Student: What surface does this nanobody cover on its target, a glutaredoxin domain-containing protein from unclassified Candidatus Aminicenantes?

Target: MDYLLFAYPNCNKCETLKKRLAETETAYAEYNLTQTQGKAKIREFINVIKRDDKGAIILPTLVAHTQGIVRAVINSAEEFDGWSKSRG

Starting nanobody: EVQLLESGGGLVQPGGSLRLSCAASGRPISDFDMAWFRQAPGKERELVSEIFDDGGIRYADSVKGRFTISRDNSKNTLYLQMNSLKPEDTAVYYCNAILYAGGEVLVYWGQGTLVTVSS

A model of the two together, with the target as the first chain:
């Protein structure tokens, strides 16, 4: 299972999720959305990324995948906890 | 109130060319990362090409060398020049814009324009 984290600087929910990932020793690749590299990467997942009622991407976004196949899209530490418990 | 309107689709023979346009309103097109996506019947929407707000450009491997993305800031319009068209290019083509503004990431889509490549 591989994880991609899409985050913006000065995002409290992003920091909360990163702390949870560190606590569980979960490896991830971080993509900063102020940088072209992060902007390019998130477009690869535009079909699965969740948006709010105003059309904004819900941040943070953690994509769980196996060899490019998306298994989950996680938007909070709580959702990550539920996802982690459901993995066998 | 950002709106995107695609045009230029149609029926074309294999080997032919089309130029798609995406007219933007509500903000200068230079504020956005812009892209073309396409969706063939029964398939997922896929990235064709993108142009970032800093001018960087990417193409999907399947269209590289045949398609050219460009923008004209004075006309507030994104273009996709499609050459050497193949039946596999048949799809609805969508204009996409992403605005990175103050910790928010706003996503806009056009309604699409149909391109049919058939003899």
């Amino acid at each position: 299972m591989d994880y991609l984290l899409f985050a913006y600087p000065n995002c409290n929910k992003c920091e909360t999720l990163k702390k949870r990932l560190a606590e569980t020793e979960t490896a991830y690749a971080e993509y900063n959305l102020t940088q072209t590299q992060g902007k390019a990467k998130i477009r690869e997942f535009i079909n699965v990324i969740k948006r709010d009622d105003k059309g904004a991407i819900i941040l943070p976004t953690l994509v769980a995948h196996t060899q490019g196949i998306v298994r989950a899209v996680i938007n909070s530490a709580e959702e990550f906890d539920g996802w982690s418990k459901s993995r066998g | 109130e950002v709106q995107l309107l695609e045009s230029g689709g149609g029926l074309v023979q294999p080997g032919g060319s089309l130029r798609l346009s995406c007219a933007a309103s509500g903000r200068p097109i230079s504020d956005f990362d812009m892209a073309w996506f396409r969706q063939a019947p029964g398939k997922e929407r896929e990235l064709v090409s993108e142009i970032f707000d800093d001018g960087g450009i990417r193409y999907a491997d399947s269209v590289k060398g045949r398609f050219t993305i460009s923008r004209d800031n004075s006309k507030n319009t994104l273009y996709l020049q499609m050459n050497s068209l193949k039946p596999e290019d048949t799809a609805v083509y969508y204009c996409n814009a992403i605005l990175y503004a103050g910790g928010e990431v706003l996503v806009y889509w056009g309604q699409g324009t149909l391109v049919t490549v058939s003899s």

Tutor: It covers a helical stretch bearing the target's Thr36, Lys39, Ala40 and Arg43, plus loops carrying Tyr8, Ile46 and Ile57. Numbering is sequential, not an antibody scheme. The structures and binding effects here are a prediction model's estimates, not measurements.

Student: What does the first step, G103N in CDR3, do?

Tutor: It ranks level with the start, which remains the running best. Glycine only grazes the target's Tyr8 and Leu59. Asparagine rests against Tyr8, without evident benefit.

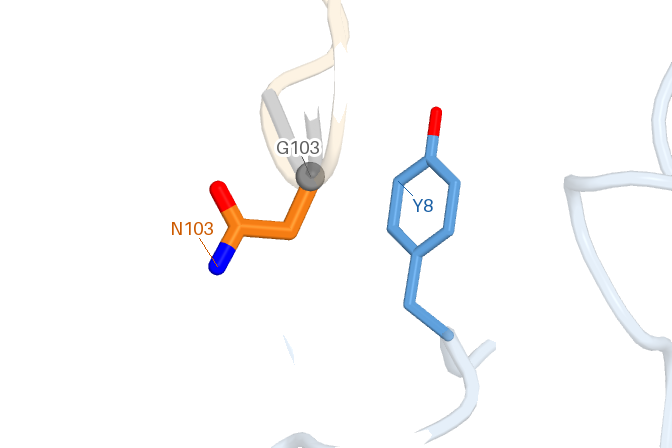
G103N beside the target's Tyr8, with the old side chain gray, the new one orange and target residues blue. In every panel, a dashed line is a polar contact in that particular model; the text counts only contacts that most of the models share.

Student: And N96R with Y100V, both in CDR3?

Tutor: The pair ranks far lower. Asn96 hydrogen-bonds to the target's Arg43 and Tyr100 lies against its Lys39, but the variant has no reliable docking. Charge repulsion or the missing ring could be responsible.

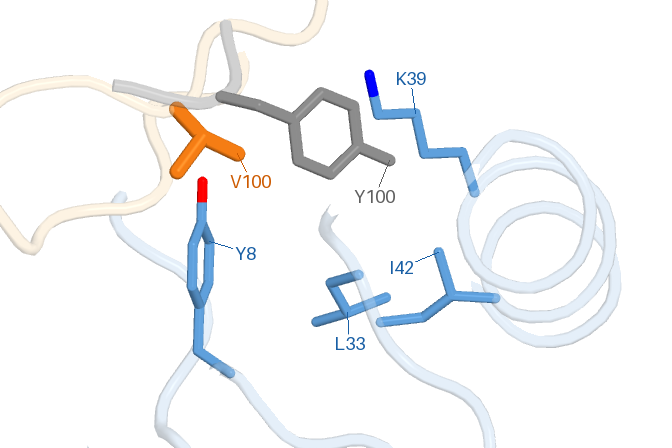
Y100V, overlaid on the earlier pose, near the target's Tyr8, Leu33, Lys39 and Ile42.

Student: What about F52D in CDR2?

Tutor: It comes out far behind in the prediction. Phe52 covers the target's Thr36, Lys39 and Ala40, and with aspartate the placement becomes uncertain. A small charged group probably cannot replace that broad nonpolar face.

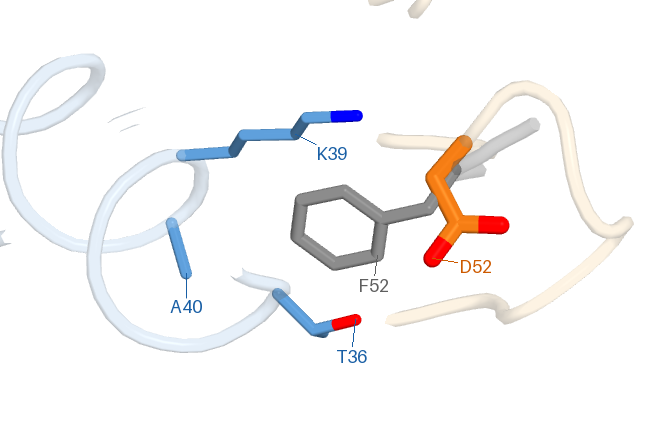
F52D with the target's Thr36, Lys39 and Ala40.

Student: How does V105L in CDR3 fare?

Tutor: It is expected to reduce affinity sharply. Val105 sits against the target's Tyr8 and Ile57, pairing backbones with Ile57. Leucine gives no dependable complex, perhaps because its longer side chain disrupts that pairing.

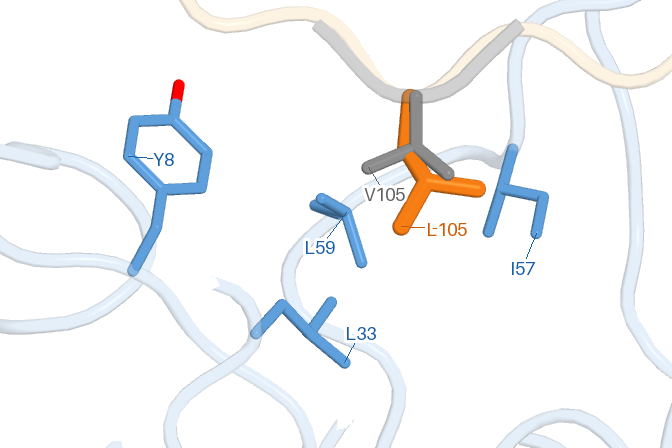
V105L among the target's Tyr8, Leu33, Ile57 and Leu59.

Student: And I98Y, in the same loop?

Tutor: It ranks lower. Isoleucine touches the target's Arg43, while tyrosine also reaches Ile46 and Ile57, and the binder's Asp33 gains a salt bridge to Lys39. However, the binder's Val107 loses its hold on Ile46 and its hydrogen bond to Arg51, and Arg58 its bond to Ala40. The ring seems to displace its neighbors.

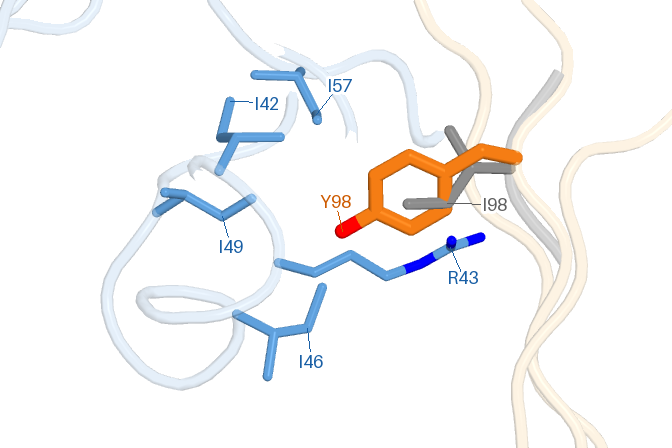
I98Y with the target's Ile42, Arg43, Ile46, Ile49 and Ile57.

Student: What if D53N in CDR2 accompanies N96D?

Tutor: The ranking is about unchanged. Asp96 turns a hydrogen bond with the target's Arg43 into a salt bridge, while Asn53 gives up the bridge to Lys39. Hydrogen bonds to the target's Thr36 and Ala40 also go, so gains and losses may cancel.

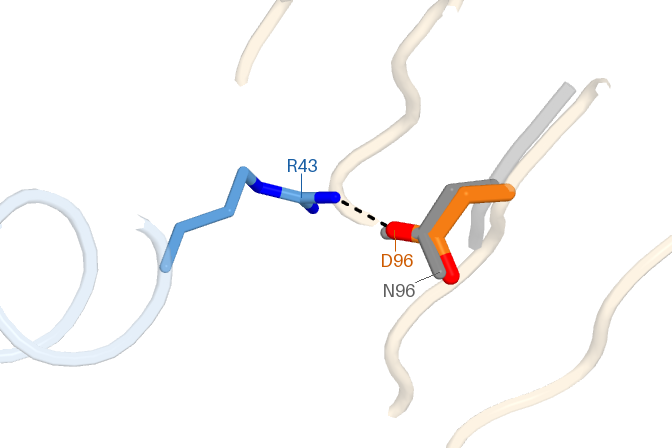
N96D beside the target's Arg43.

Student: What does F52K do?

Tutor: It is computed to be strongly unfavorable. The ring's contacts with the target's Thr36, Lys39 and Ala40 give way to an unsettled complex. Like aspartate, lysine lacks a flat nonpolar face, which may matter more than the sign of the charge.

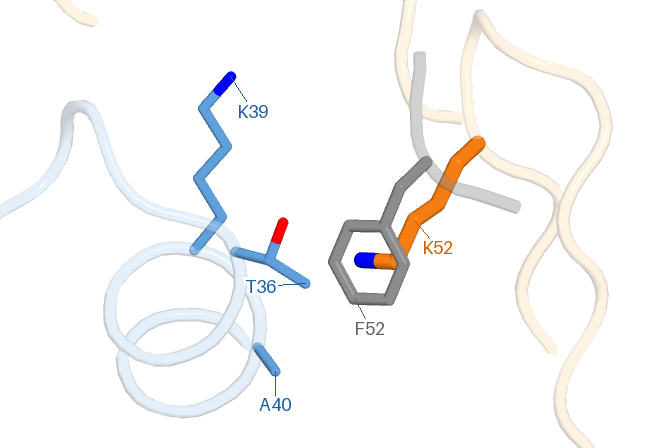
F52K with the target's Thr36, Lys39 and Ala40.

Student: And F52M together with I98V?

Tutor: They rank far lower, with no trustworthy placement. Methionine removes the ring from the target's helix, and valine shortens the side chain against its Arg43. Neither can be blamed alone. The start is still the running best.

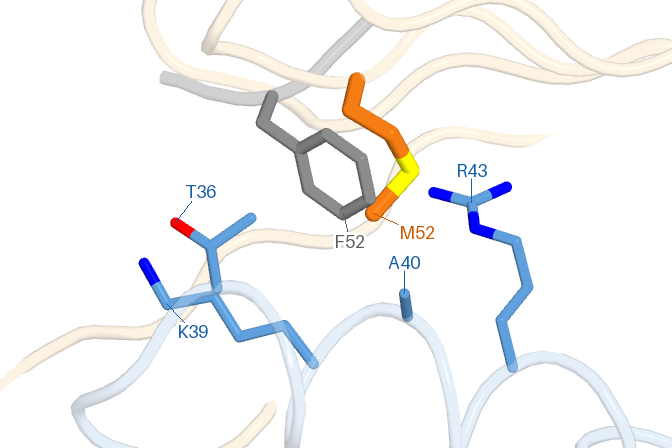
F52M near the target's Thr36, Lys39, Ala40 and Arg43.

Student: What about A101I with G103N in CDR3?

Tutor: This pair comes out ahead in the prediction and becomes the running best. Asn103 again meets the target's Tyr8. Ala101 skims that residue, Ile101 has no lasting target contact, and the binder's Arg58 eases off Ala40. Since G103N alone is neutral, Ile101 appears to matter, alone or in combination, though the contacts don't show how.

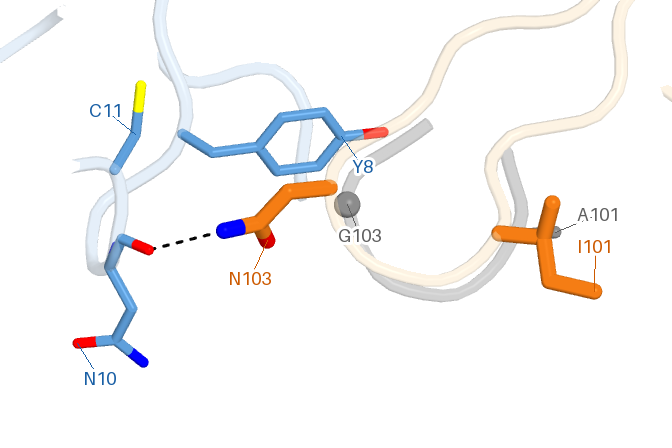
G103N and A101I near the target's Tyr8, Asn10 and Cys11.

Student: From there, how does E50R in CDR2 do?

Tutor: It falls far behind in the prediction. Glu50 lies against the target's Arg43 and forms a salt bridge with it. Arginine yields no credible docking, plausibly because attraction becomes repulsion.

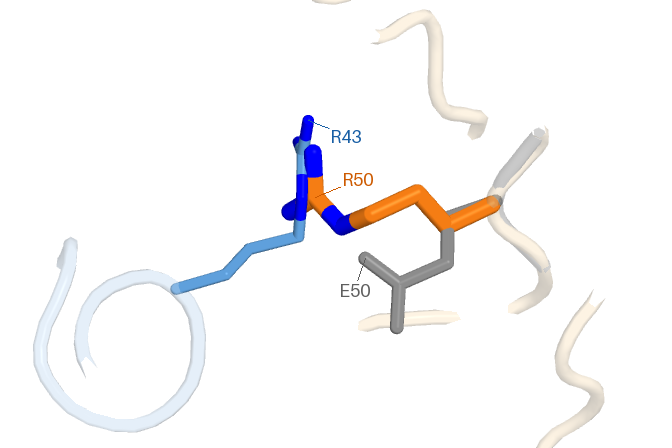
E50R, overlaid on the earlier pose, beside the target's Arg43.

Student: And R58H in CDR2 with V107I in CDR3?

Tutor: Together they are expected to reduce affinity. His58 loses arginine's faint contact with the target's Ala40. Ile107 keeps valine's contacts with the target's Ile46, Arg51 and Ile57, but trades a backbone hydrogen bond to Gly55 for one to Arg51. Either change could carry the cost.

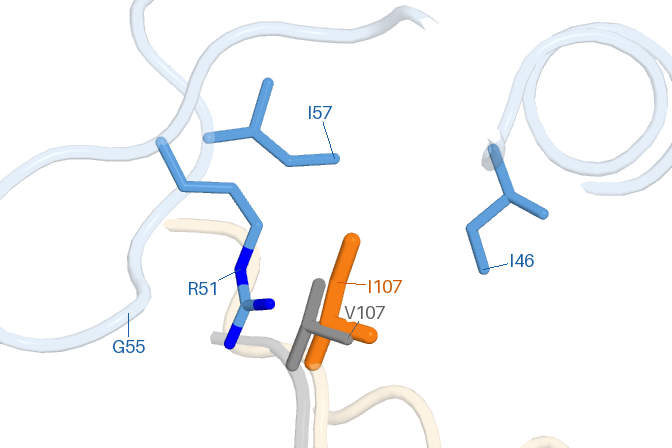
V107I among the target's Ile46, Arg51, Gly55 and Ile57.

Student: What does N103K bring?

Tutor: The predicted effect is neutral, so Asn103 stays. Lysine keeps the contact with the target's Tyr8 and adds a hydrogen bond to the Asn10 backbone, while the binder's Arg58 gains a salt bridge to Glu44. Extra contacts need not raise the ranking.

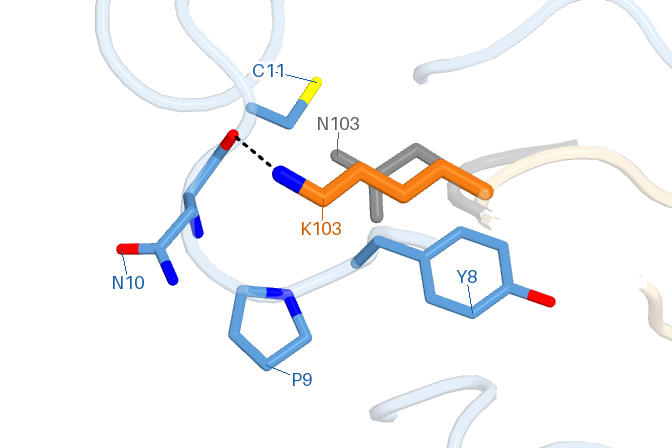
N103K with the target's Tyr8, Pro9, Asn10 and Cys11.

Student: And D54S in CDR2?

Tutor: It ranks about the same and is not kept. Aspartate hydrogen-bonds to the target's Thr36, while serine finds no regular partner, suggesting that bond is dispensable.

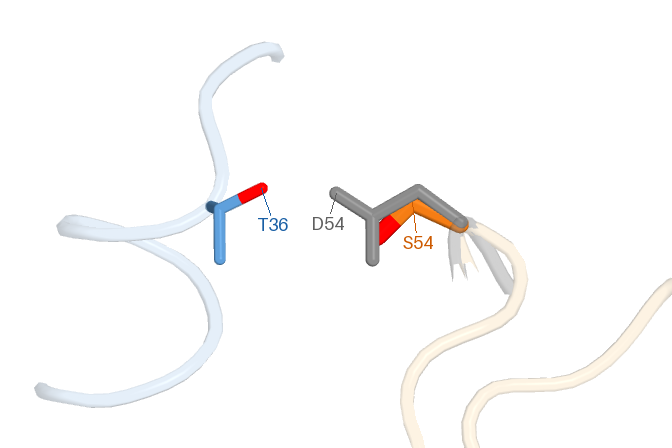
D54S beside the target's Thr36.

Student: How about M34V in CDR1?

Tutor: It ranks higher and joins the running best. Both residues only brush the target's Arg43, so contacts don't explain the gain. This position usually faces a nanobody's core, where valine might support the loop differently.

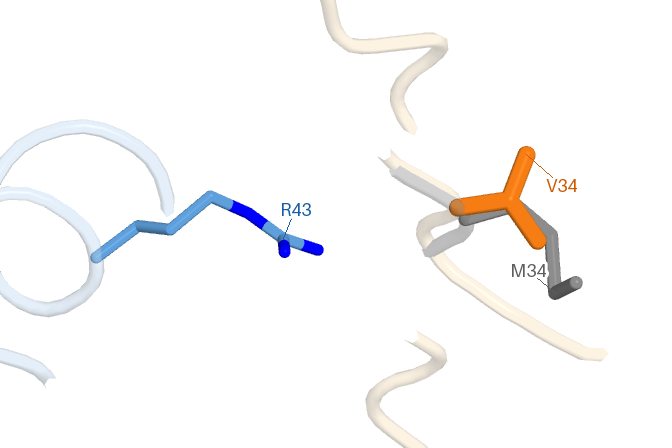
M34V near the target's Arg43.

Student: And A35Y next door?

Tutor: It is computed to be highly unfavorable. Ala35 sits against the target's Arg43, and tyrosine leaves the docking uncertain. There is probably no room for a ring.

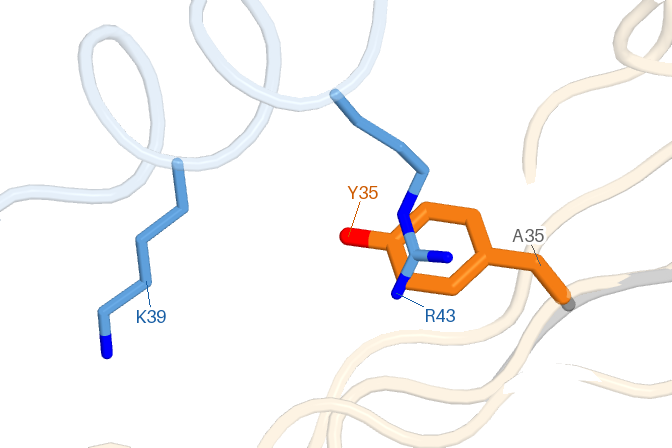
A35Y, overlaid on the earlier pose, near the target's Lys39 and Arg43.

Student: What does L106Y in CDR3 do?

Tutor: It comes out level in the prediction, so leucine stays. Both side chains rest on the target's Ala56, which suggests this spot has room to spare.

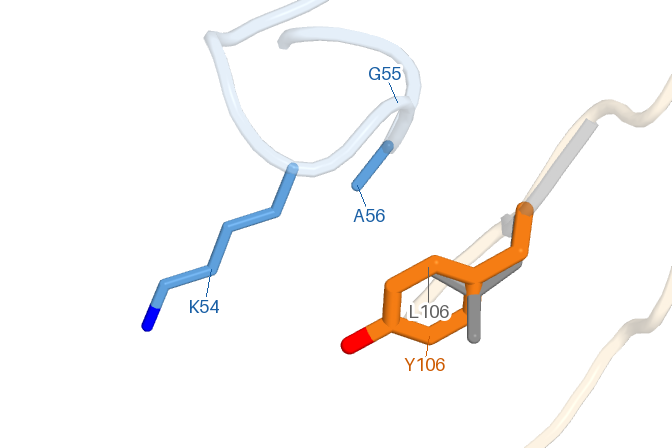
L106Y with the target's Lys54, Gly55 and Ala56.

Student: And Y100L?

Tutor: It ranks far lower. Tyrosine lies against the target's Lys39, whereas leucine touches its Thr34 instead. The binder's Val105 gains contact with Leu33, but Glu104 loses its backbone hydrogen bond to Tyr8. The ring may hold CDR3 in position, which also fits the earlier pair containing Y100V.

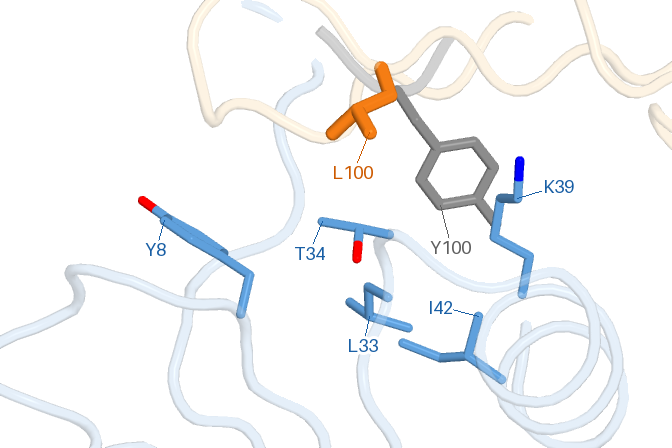
Y100L among the target's Tyr8, Leu33, Thr34, Lys39 and Ile42.

Student: What about I98L?

Tutor: It is expected to enhance affinity and is carried forward. Leucine contacts the target's Arg43 just as isoleucine does, so the contacts give no clear reason. Its different branching may fit better without tyrosine's bulk.

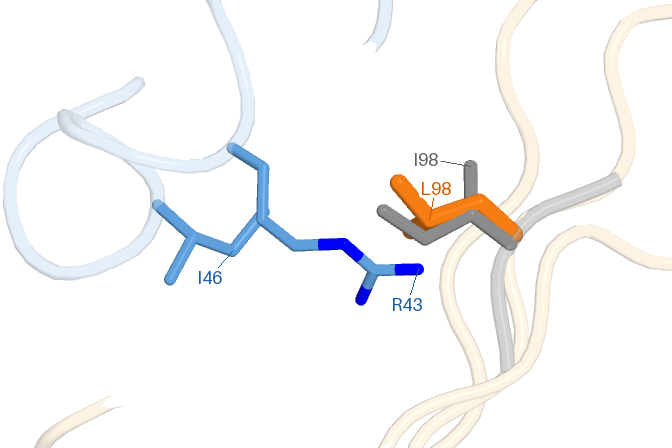
I98L with the target's Arg43 and Ile46.

Student: Which design comes out best overall?

Tutor: The one combining M34V, I98L, A101I and G103N. It ranks far higher than the start, with a confidently predicted interface.

Final nanobody: EVQLLESGGGLVQPGGSLRLSCAASGRPISDFDVAWFRQAPGKERELVSEIFDDGGIRYADSVKGRFTISRDNSKNTLYLQMNSLKPEDTAVYYCNALLYIGNEVLVYWGQGTLVTVSS

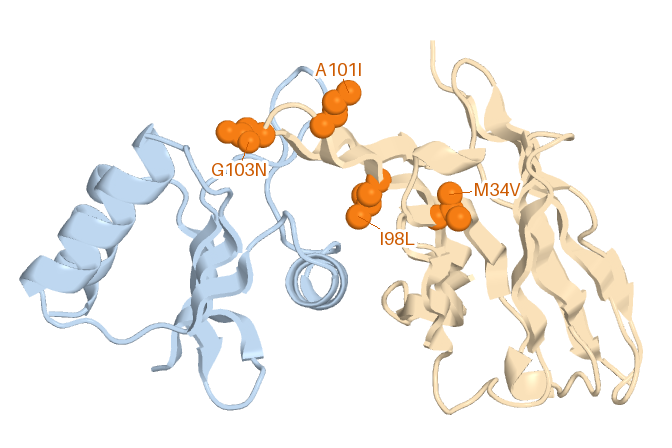
The whole final complex, with the target pale blue, the binder pale orange and side chains that differ from the start as orange spheres.

Student: So what does this target want from a binder?

Tutor: The predictions favor acidic and polar partners around the target's Arg43, supplied by the binder's Glu50, Asp33 and Asn96, with small Ala35 and aliphatic Leu98 close by. They favor aromatic rings on the helix: the binder's Phe52 over Thr36 and Ala40, and Tyr100 against Lys39. Compact Val105 and Val107 suit the target's Ile57 loop, while framework Phe37 and Trp109 cover its Ile46. The binder's Val34 and the Ile101–Asn103 pair are favored for less evident reasons, and its positions 54, 103 and 106 tolerate the alternatives tried.

The predictions argue against a positive charge at binder position 50, losing the rings at 52 or 100, adding rings at 35 or 98, and lengthening Val105.